The target is a DUF4240 domain-containing protein from Bacteroidota.

Target sequence: MKWYAVRRLVRDRFGKRPDLNAILYLIGINELGMIKDSFEKEEKEDLMHIAICRLFSQDGYFEYQGRDDEGWPHYTTIKPFPKSNLKEQEELIKKRVVQYFEDERLIGE

Starting nanobody, numbered sequentially: QVQLVESGGALVQPGGSLRLSCAASGFTVSSYRMRWYRQAPGKEREWVAGMEPPIRGTSYEDSVKGRFTISRDDARNTVYLQMNSLKPEDTAVYYCNVNDRKDYWGQGTQVTVSS

Computed backbone of the complex, before any changes:
């Protein structure tokens, strides 16, 4: 239910129906806080990684370490994820994405 | 102590295939973002592919997408790069990388694609 609200919000603001990676990219941009027109492929990979770290830091998988001199946030890995199949991992990520949007007050309580 | 050892580089003809290996020690590959980079003579090191641990997600530089596949064998603590349809512009030293606050690199393995 709430996952579709997140997808609808992103579609309405950006004009395209997003997949999960697109939403992770947008979360990464939000965490970076930098105004920039485009990112290189490596930077987009970095932004999606930042999103994963942010989403799972509350569960103790990653710990925030501050920003570097260029303003990019950094995380340290604390513990490994449990083994699971791709569908289980994707559902867990979607739950954390929904929580992120709720915490940022972007979708309704 | 973190250590990365790349292997599998060789001379191959255009259109050929190679599989590179990155044997890791001092950490568990399944818990970290693992990446491949390459450096051609006289050029800057460039990112090629990455693998994200929570979703086993993979990403690729545009010029290798569809030809290269990154993968992982957790039992052997090893990361692979399967390279298909190789082209002369793929000639480079290939490096395995892990980043956890800072970058750690292997010594690299030479791939040469030539007739």
């Amino acid at each position: 239910m709430k996952w579709y609200a997140v997808r609808r919000l992103v579609r309405d603001r950006f004009g395209k129906r997003p997949d999960l990676n697109a939403i992770l990219y947008l979360i990464g941009i939000n965490e970076l806080g930098m105004i920039k027109d485009s990112f290189e492929k490596e930077e987009k990979e970095d932004l999606m990684h930042i999103a994963i770290c942010r989403l799972f830091s509350q569960d103790g998988y990653f710990e925030y370490q501050g920003r570097d001199d260029e303003g990019w946030p950094h995380y340290t890995t604390i513990k490994p994820f449990p083994k699971s199949n791709l569908k289980e991992q994707e559902e867990l990520i979607k739950k954390r994405v929904v929580q992120y949007f709720e915490d940022e007050r972007l979708i309704g309580e | 102590q973190v250590q990365l050892v790349e292997s599998g580089g060789a001379l191959v003809q255009p259109g050929g295939s190679l599989r590179l290996s990155c044997a890791a020690s001092g950490f568990t590959v399944s818990s970290y973002r693992m990446r491949w980079y390459r450096q051609a003579p006289g050029k800057e090191r460039e990112w090629v592919a990455g693998m994200e641990p929570p979703i086993r997600g993979t990403s690729y530089e545009d010029s290798v997408k569809g030809r290269f596949t990154i993968s992982r064998d957790d039992a052997r603590n090893t990361v692979y790069l399967q390279m298909n349809s190789l082209k002369p512009e793929d000639t480079a030293v290939y490096y395995c990388n892990v980043n956890d606050r800072k970058d750690y690199w292997g010594q690299g393995t030479q791939v040469t694609v030539s007739s």

All structures and outcomes here are computed predictions rather than experimental measurements.

## Variant 1: Arg33→His

Q: Binder Arg33, in CDR1, lies against target Glu45 and His49 and forms salt bridges with Glu45 and Asp46. Is Arg33→His predicted to gain affinity?

A: No, predicted affinity falls, and the model cannot place the binder reliably. Shorter and mostly uncharged, histidine probably serves this acidic patch poorly. The starting design remains the parent, meaning the best design so far.

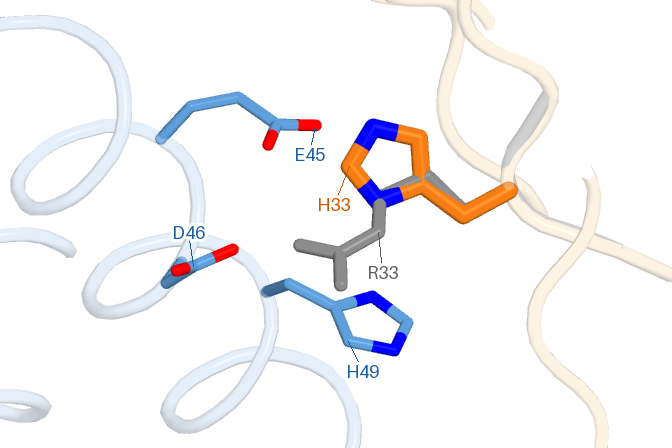
Arg33→His overlaid on the parent's pose near target Glu45, Asp46 and His49, with the old side chain gray, the new one orange and target residues blue. The close-ups each come from a single predicted structure, whose polar contacts are dashed; only those that persist from model to model count as bonds in the text.

## Variant 2: Glu52→Gln

Q: In CDR2, Glu52 hydrogen-bonds to target His49 and touches Ile52. Is Glu52→Gln predicted to be beneficial, detrimental or neutral?

A: Strongly beneficial, and this becomes the parent. Gln52 keeps the His49 bond, contacts target Met48, and hydrogen-bonds to both the side chain and backbone of Glu45. The amide likely helps by replacing a negative charge with a hydrogen-bond donor beside an acid.

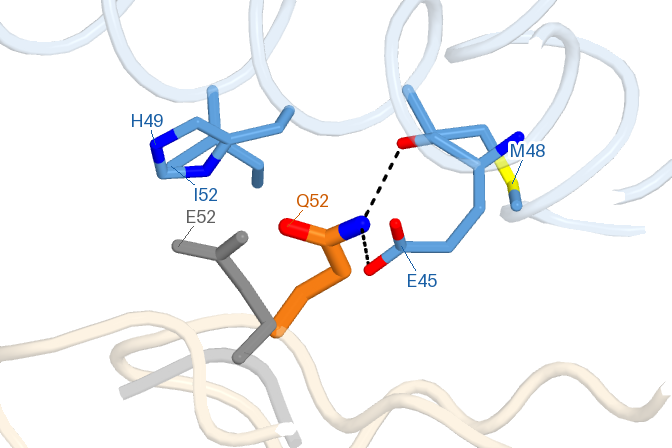
Glu52→Gln with target Glu45, Met48, His49 and Ile52.

## Variant 3: Gly50→Arg

Q: Gly50, in CDR2, only grazes target Glu45. Following Gly50→Arg, how does predicted binding compare with the parent's?

A: It is much worse, with no dependable placement. Although the charge complements Glu45, there may be no room for arginine here.

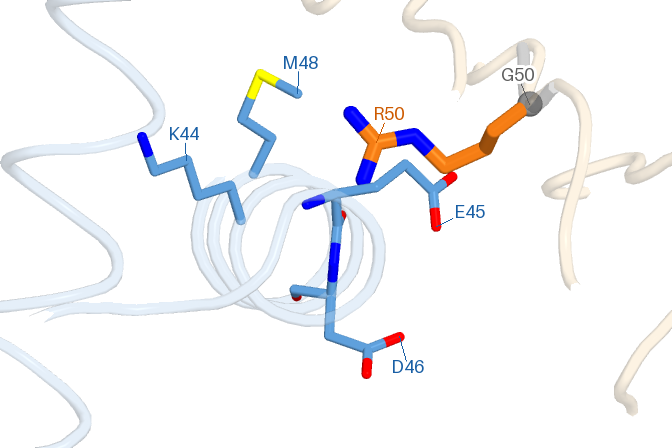
Gly50→Arg overlaid on the parent's pose near target Lys44, Glu45, Asp46 and Met48.

## Variant 4: Gly57→Ile

Q: Gly57, also in CDR2, makes faint contact with target Asn21. Does Gly57→Ile improve predicted binding?

A: Yes, and it is carried forward. Ile57 rests against target Leu20, probably covering hydrophobic helix surface that glycine leaves bare.

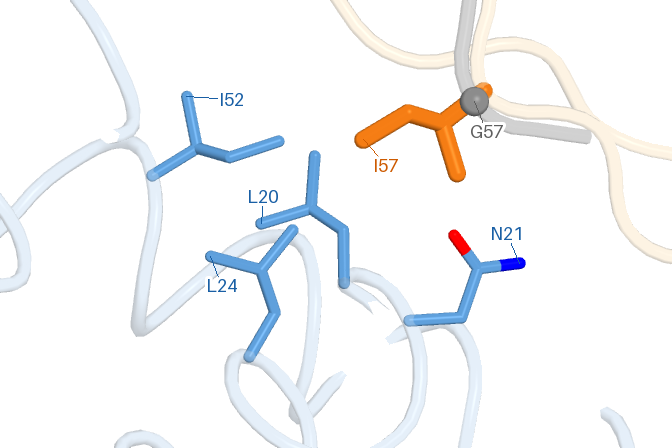
Gly57→Ile with target Leu20, Asn21, Leu24 and Ile52.

## Variant 5: Gln52→Leu + Ser59→Arg

Q: In CDR2, Gln52 hydrogen-bonds to target Glu45 and His49, while Ser59 touches Glu45. Any predicted binding penalty from Gln52→Leu + Ser59→Arg?

A: Yes, a penalty. Leu52 contacts target Glu45, Met48, His49 and Ile52 but loses the hydrogen bonds. Arg59 touches Glu45 and Met48 while approaching the like charge of target Lys41. Either change could be responsible.

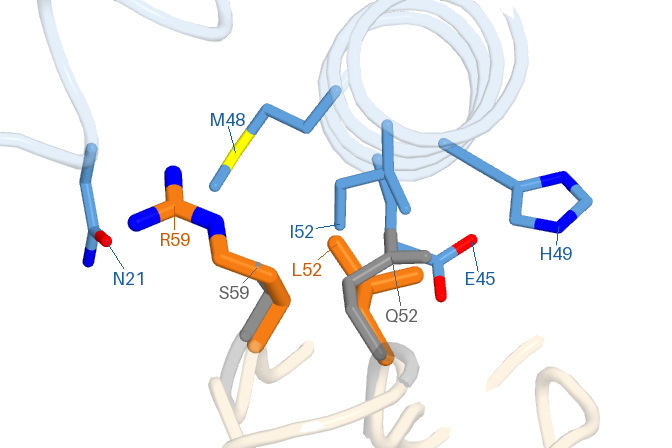
Gln52→Leu + Ser59→Arg with target Asn21, Glu45, Met48, His49 and Ile52.

## Variant 6: Ser31→Asp

Q: Ser31, in CDR1, meets a target loop, touching Pro80 and hydrogen-bonding to the Phe81 backbone. Does Ser31→Asp raise predicted affinity?

A: No, it lowers it. Asp31 keeps the Pro80 contact but loses the bond in this model, despite binder Ser30 gaining one to target Lys83. A small, neutral side chain may suit this loop better.

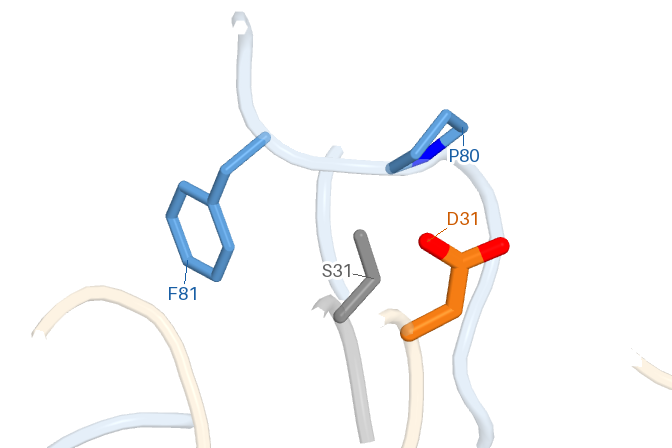
Ser31→Asp with target Pro80 and Phe81.

## Variant 7: Arg33→Lys + Ile55→Gly

Q: Arg33 pairs with target Glu45 and Asp46, and Ile55, in CDR2, leans on target Gln89 and Ile93. Which label fits the prediction for Arg33→Lys + Ile55→Gly: beneficial, detrimental or neutral?

A: Beneficial, and both changes enter the parent. Lys33 keeps the Asp46 salt bridge, while Gly55 just skims target Leu86 and Gln89. Binder Arg35 gains a salt bridge to Glu45 and a bond to the Glu42 backbone, and binder Ser31 gains a backbone bond to target Thr77. Less bulk may let the loops settle differently, but neither change can be credited alone.

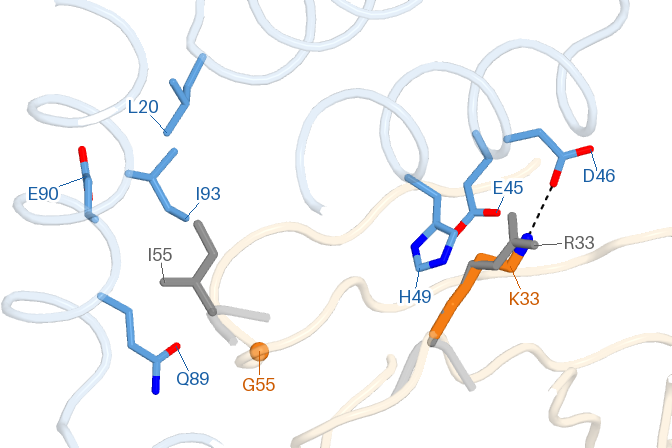
Arg33→Lys + Ile55→Gly with target Leu20, Glu45, Asp46, His49, Gln89, Glu90 and Ile93.

## Variant 8: Arg56→Gly

Q: Arg56, in CDR2, lies along target Leu86, forms a salt bridge with Glu90 and makes a backbone hydrogen bond to Gln89. How is the binder expected to compare with the parent after Arg56→Gly?

A: It is predicted to bind worse. Gly56 retains only a light touch on Leu86. Arginine probably suits this helix because its stem covers the leucine while its tip pairs with the acid.

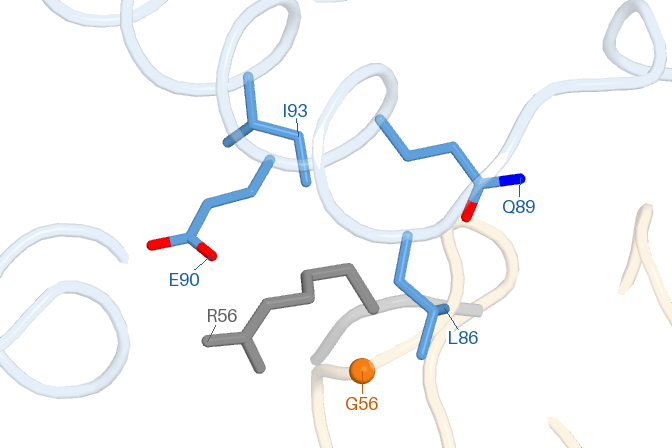
Arg56→Gly with target Leu86, Gln89, Glu90 and Ile93.

## Variant 9: Ser31→Asp + Arg56→Gly

Q: Ser31 hydrogen-bonds to target Thr77 and Phe81, and Arg56 engages target Leu86, Gln89 and Glu90. Does Ser31→Asp + Arg56→Gly represent a predicted improvement?

A: No, a large regression. Gly56 again gives up the Glu90 salt bridge. The drop exceeds that from Arg56→Gly alone, suggesting that aspartate adds a cost. Its contacts do not show why, since Asp31 keeps both bonds and also touches target Pro80.

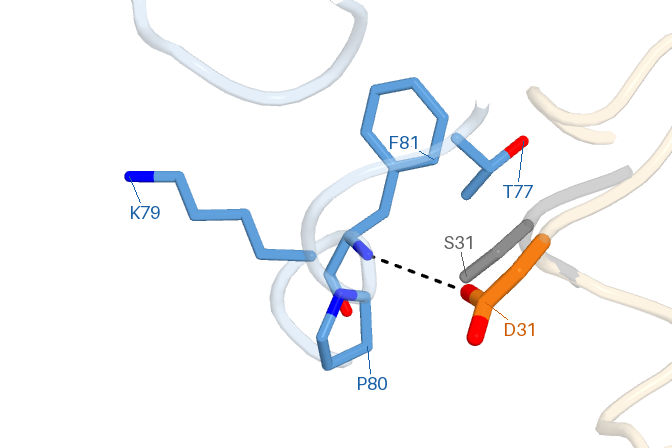
Ser31→Asp with target Thr77, Lys79, Pro80 and Phe81.

## Variant 10: Ile57→Met

Q: Ile57 now nestles against target Leu20, Leu24 and Ile93. Does Ile57→Met carry a predicted binding penalty?

A: Yes, a heavy one, and the binder's position becomes uncertain. Both residues are hydrophobic, so shape probably matters: compact, branched isoleucine may fit where longer, more flexible methionine does not.

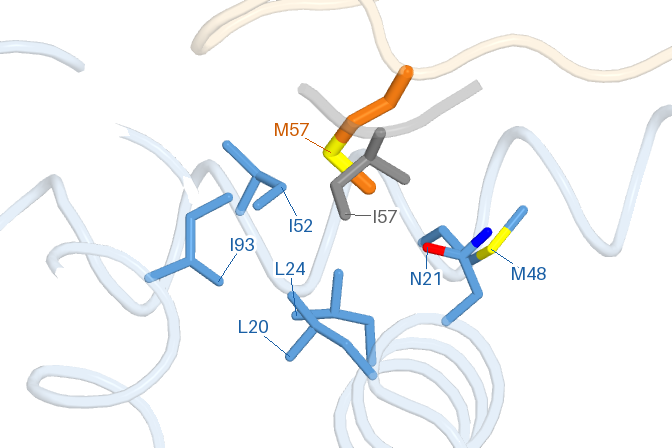
Ile57→Met with target Leu20, Asn21, Leu24, Met48, Ile52 and Ile93.

## Variant 11: Pro54→Glu

Q: Pro54, in CDR2, sits against target Phe81 and Gln89. Is Pro54→Glu a gain-of-affinity change in the model?

A: No, predicted affinity drops sharply, and no trustworthy arrangement emerges. Glutamate would bring charge to a largely nonpolar spot, and losing the proline ring may loosen the loop.

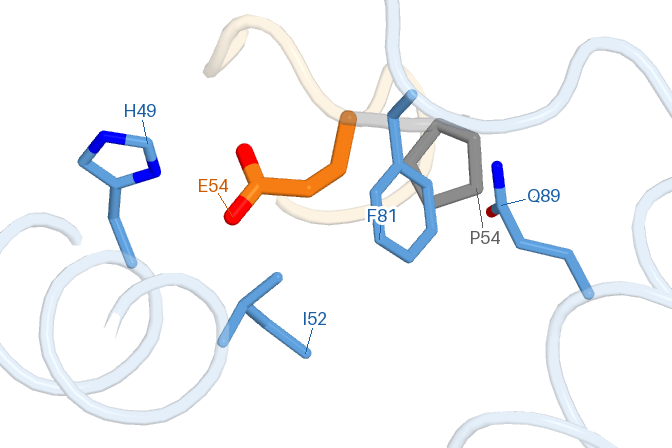
Pro54→Glu with target His49, Ile52, Phe81 and Gln89.

## Variant 12: Arg101→Gly

Q: Arg101, in CDR3, contacts Thr76 on a target strand. Is the computed effect of Arg101→Gly beneficial, detrimental or neutral?

A: Strongly detrimental. Gly101 makes no lasting target contact, and the bonds from binder Ser31 to target Thr77 and binder Arg35 to the Glu42 backbone disappear. One lost side-chain contact hardly explains so large a drop, so arginine may also support the loop's shape.

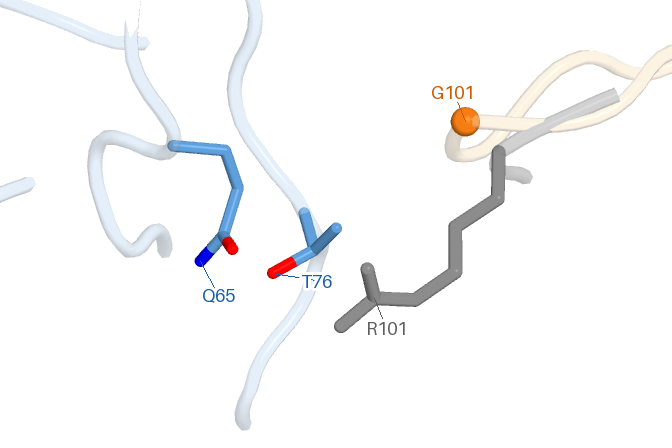
Arg101→Gly with target Gln65 and Thr76.

## Variant 13: Pro54→Met

Q: Pro54 touches target Phe81 and Gln89. Following Pro54→Met, how does predicted binding compare with the parent's?

A: It is worse. Met54 keeps those contacts and reaches target Leu92 and Ile93, but binder Ser31, Arg35 and Gln52 each lose hydrogen bonding. Methionine seems better tolerated than glutamate on this nonpolar surface, yet neither supplies proline's rigidity.

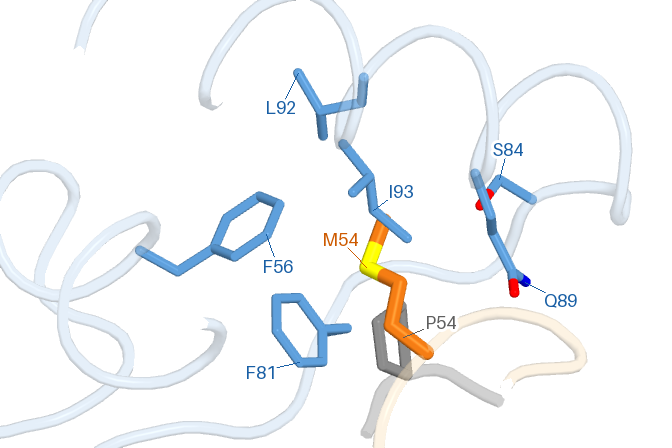
Pro54→Met with target Phe56, Phe81, Ser84, Gln89, Leu92 and Ile93.

## Variant 14: Ser31→Phe + Arg56→Lys

Q: Ser31 bonds to target Thr77 and Phe81, while Arg56 contacts target Leu86 and Gln89 and pairs with Glu90. Does Ser31→Phe + Arg56→Lys improve modelled binding?

A: No, it is a major regression, without a reliable binding geometry. Phenylalanine may crowd the target loop, or lysine may fail to reproduce arginine's contacts. The two effects cannot be separated.

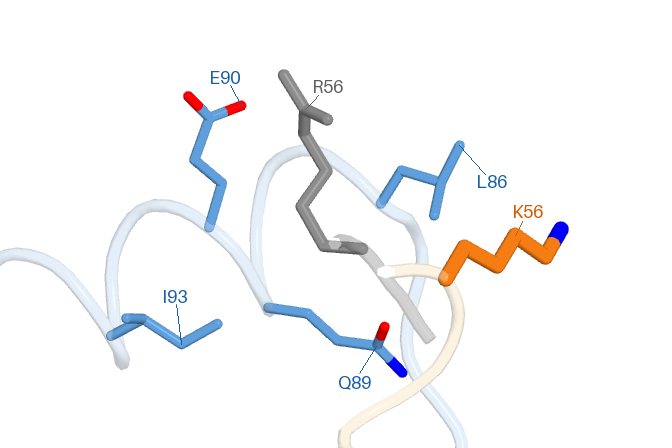
Arg56→Lys with target Leu86, Gln89, Glu90 and Ile93.

## Variant 15: Lys33→Gln

Q: Lys33 rests on target Glu45 and His49 and forms a salt bridge with Asp46. Any predicted binding penalty from Lys33→Gln?

A: Yes. Gln33 still touches both Glu45 and His49, and hydrogen-bonds to Glu45, but the Asp46 salt bridge is gone. Binder Arg35 also loses its bridge to target Glu42. Together with the histidine result, this suggests that position 33 needs a positive charge.

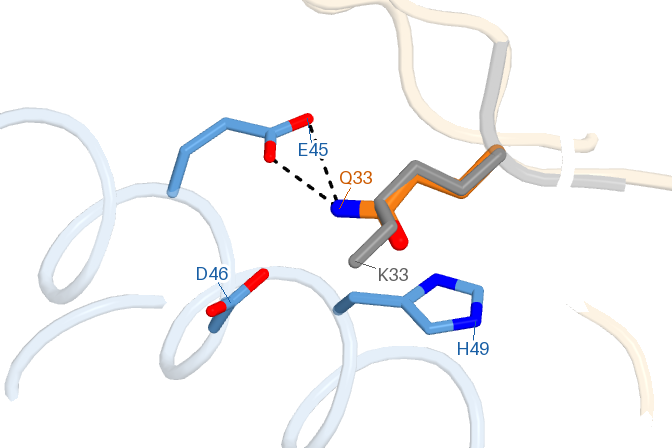
Lys33→Gln with target Glu45, Asp46 and His49.

## Variant 16: Gln52→Glu

Q: Gln52 hydrogen-bonds to target Glu45 and His49 and touches Ile52. Is Gln52→Glu expected to increase affinity?

A: No, predicted affinity declines. Glu52 keeps the His49 bond but loses those to Glu45, whose negative charge it now faces. As the shapes are nearly identical, charge and hydrogen-bond donation likely explain the preference for glutamine.

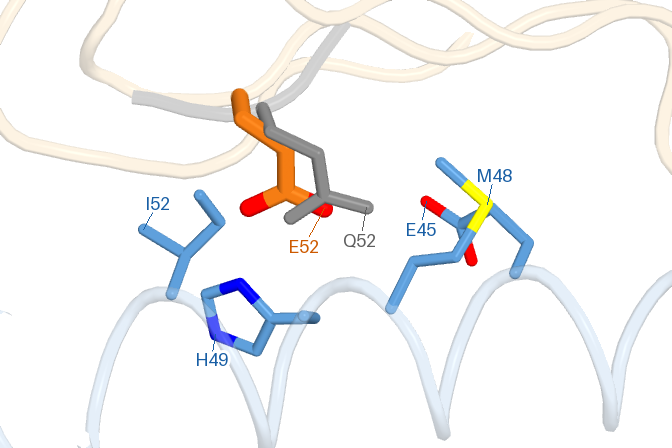
Gln52→Glu with target Glu45, Met48, His49 and Ile52.

## Variant 17: Gly55→Leu

Q: Gly55 lightly brushes target Leu86 and Gln89. Would the model label Gly55→Leu beneficial, detrimental or neutral?

A: Strongly detrimental. Leu55 makes fuller contact with target Leu86, Gln89 and Glu90, but binder Ser31, Arg35 and Gln52 lose hydrogen bonds to target Thr77, Glu42 and Glu45, respectively. Bulk here may shift the binder or restrict a turn that favors glycine.

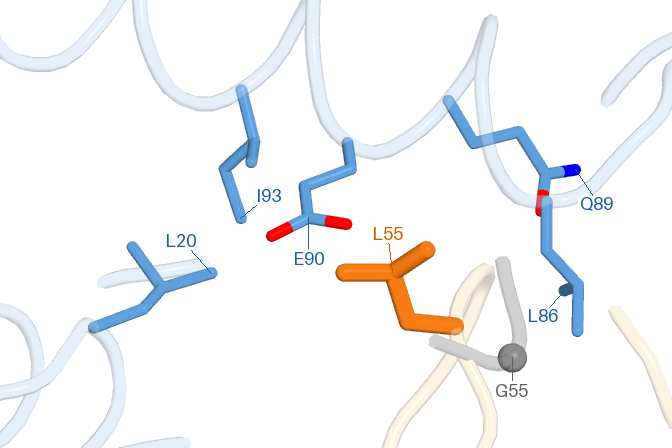
Gly55→Leu with target Leu20, Leu86, Gln89, Glu90 and Ile93.

## Variant 18: Ser31→Thr + Gly55→Met

Q: Ser31 bonds to target Thr77 and Phe81, and Gly55 sits at the edge of contact with target Leu86 and Gln89. How does predicted binding compare after Ser31→Thr + Gly55→Met?

A: It is far worse than the parent's, and the model finds no convincing placement. Methionine may repeat leucine's problem at position 55, though threonine's extra methyl group could also contribute.

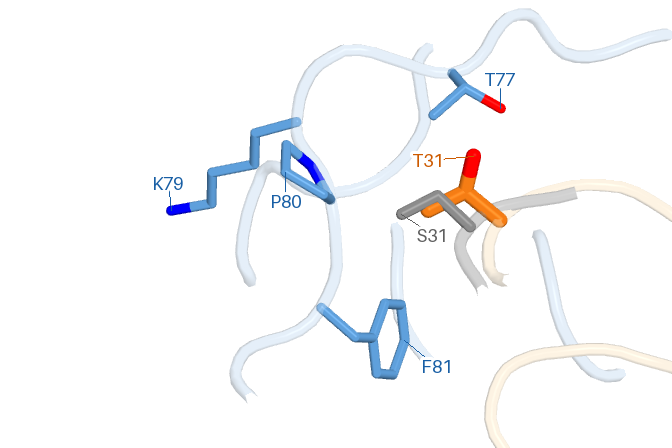
Ser31→Thr with target Thr77, Lys79, Pro80 and Phe81.

## Variant 19: Ser31→Asp

Q: In the current parent, Ser31 makes a backbone bond to target Thr77 and bonds to the Phe81 backbone. Does Ser31→Asp alone improve predicted binding here?

A: No, it is a large regression, leaving the binder's placement in doubt. Aspartate fares worse here than in the earlier parent. Its charge may be unwelcome beside the target backbone, although no dependable contacts are available to confirm this.

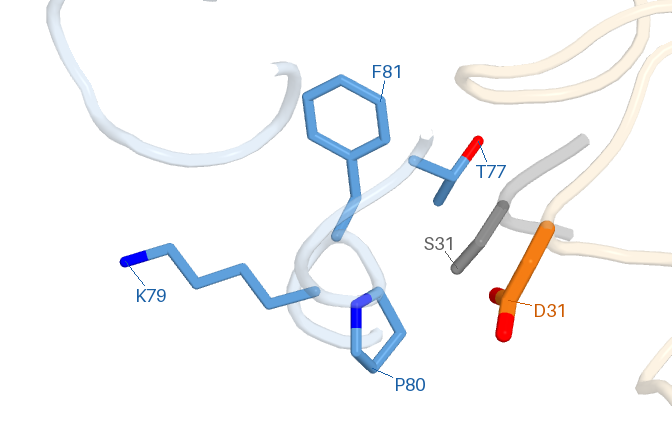
Ser31→Asp with target Thr77, Lys79, Pro80 and Phe81.

## What the predictions favor

The best design is variant 7, which carries Arg33→Lys + Glu52→Gln + Ile55→Gly + Gly57→Ile. Its interface is confidently modelled, and it is predicted to bind far better than the starting nanobody.

Final sequence: QVQLVESGGALVQPGGSLRLSCAASGFTVSSYKMRWYRQAPGKEREWVAGMQPPGRITSYEDSVKGRFTISRDDARNTVYLQMNSLKPEDTAVYYCNVNDRKDYWGQGTQVTVSS

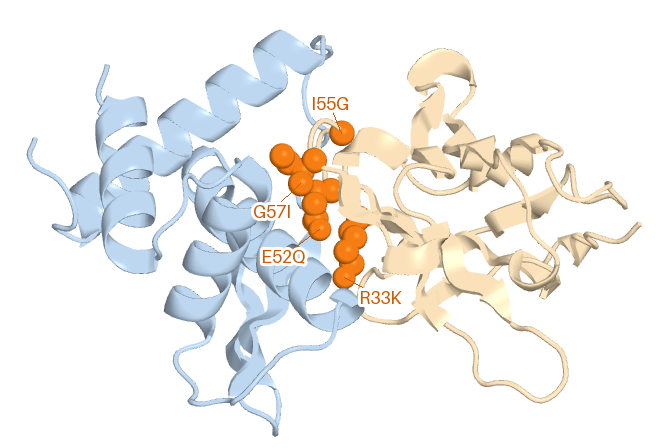
The final complex, with the target pale blue, the binder pale orange and side chains that differ from the start as orange spheres.

Along the target's acidic helix face of Glu42, Glu45 and Asp46, the predictions favor positive charge at binder position 33, beside Arg35, and a neutral amide at 52 that bonds to both Glu45 and His49. The binder's framework adds contacts that no variant tests: Tyr37 bonds to target Glu42, Trp47 lies against the helix, and Asp62 pairs with target Lys41.

In CDR2, the predictions favor rigid proline at 54 against target Phe81, glycine at 55, arginine at 56 for target Leu86 and Glu90, and branched isoleucine at 57 for target Leu20, Leu24 and Ile93. Along the target's strand and loop, they favor small, neutral serine at binder position 31 and arginine at 101.

They argue against acids at binder positions 31, 52 and 54, bulk at 50 and 55, methionine at 54 or 57, and removal of the positive side chains at 33, 56 or 101. Extra local contact does not appear to pay when it comes with lost hydrogen bonds elsewhere.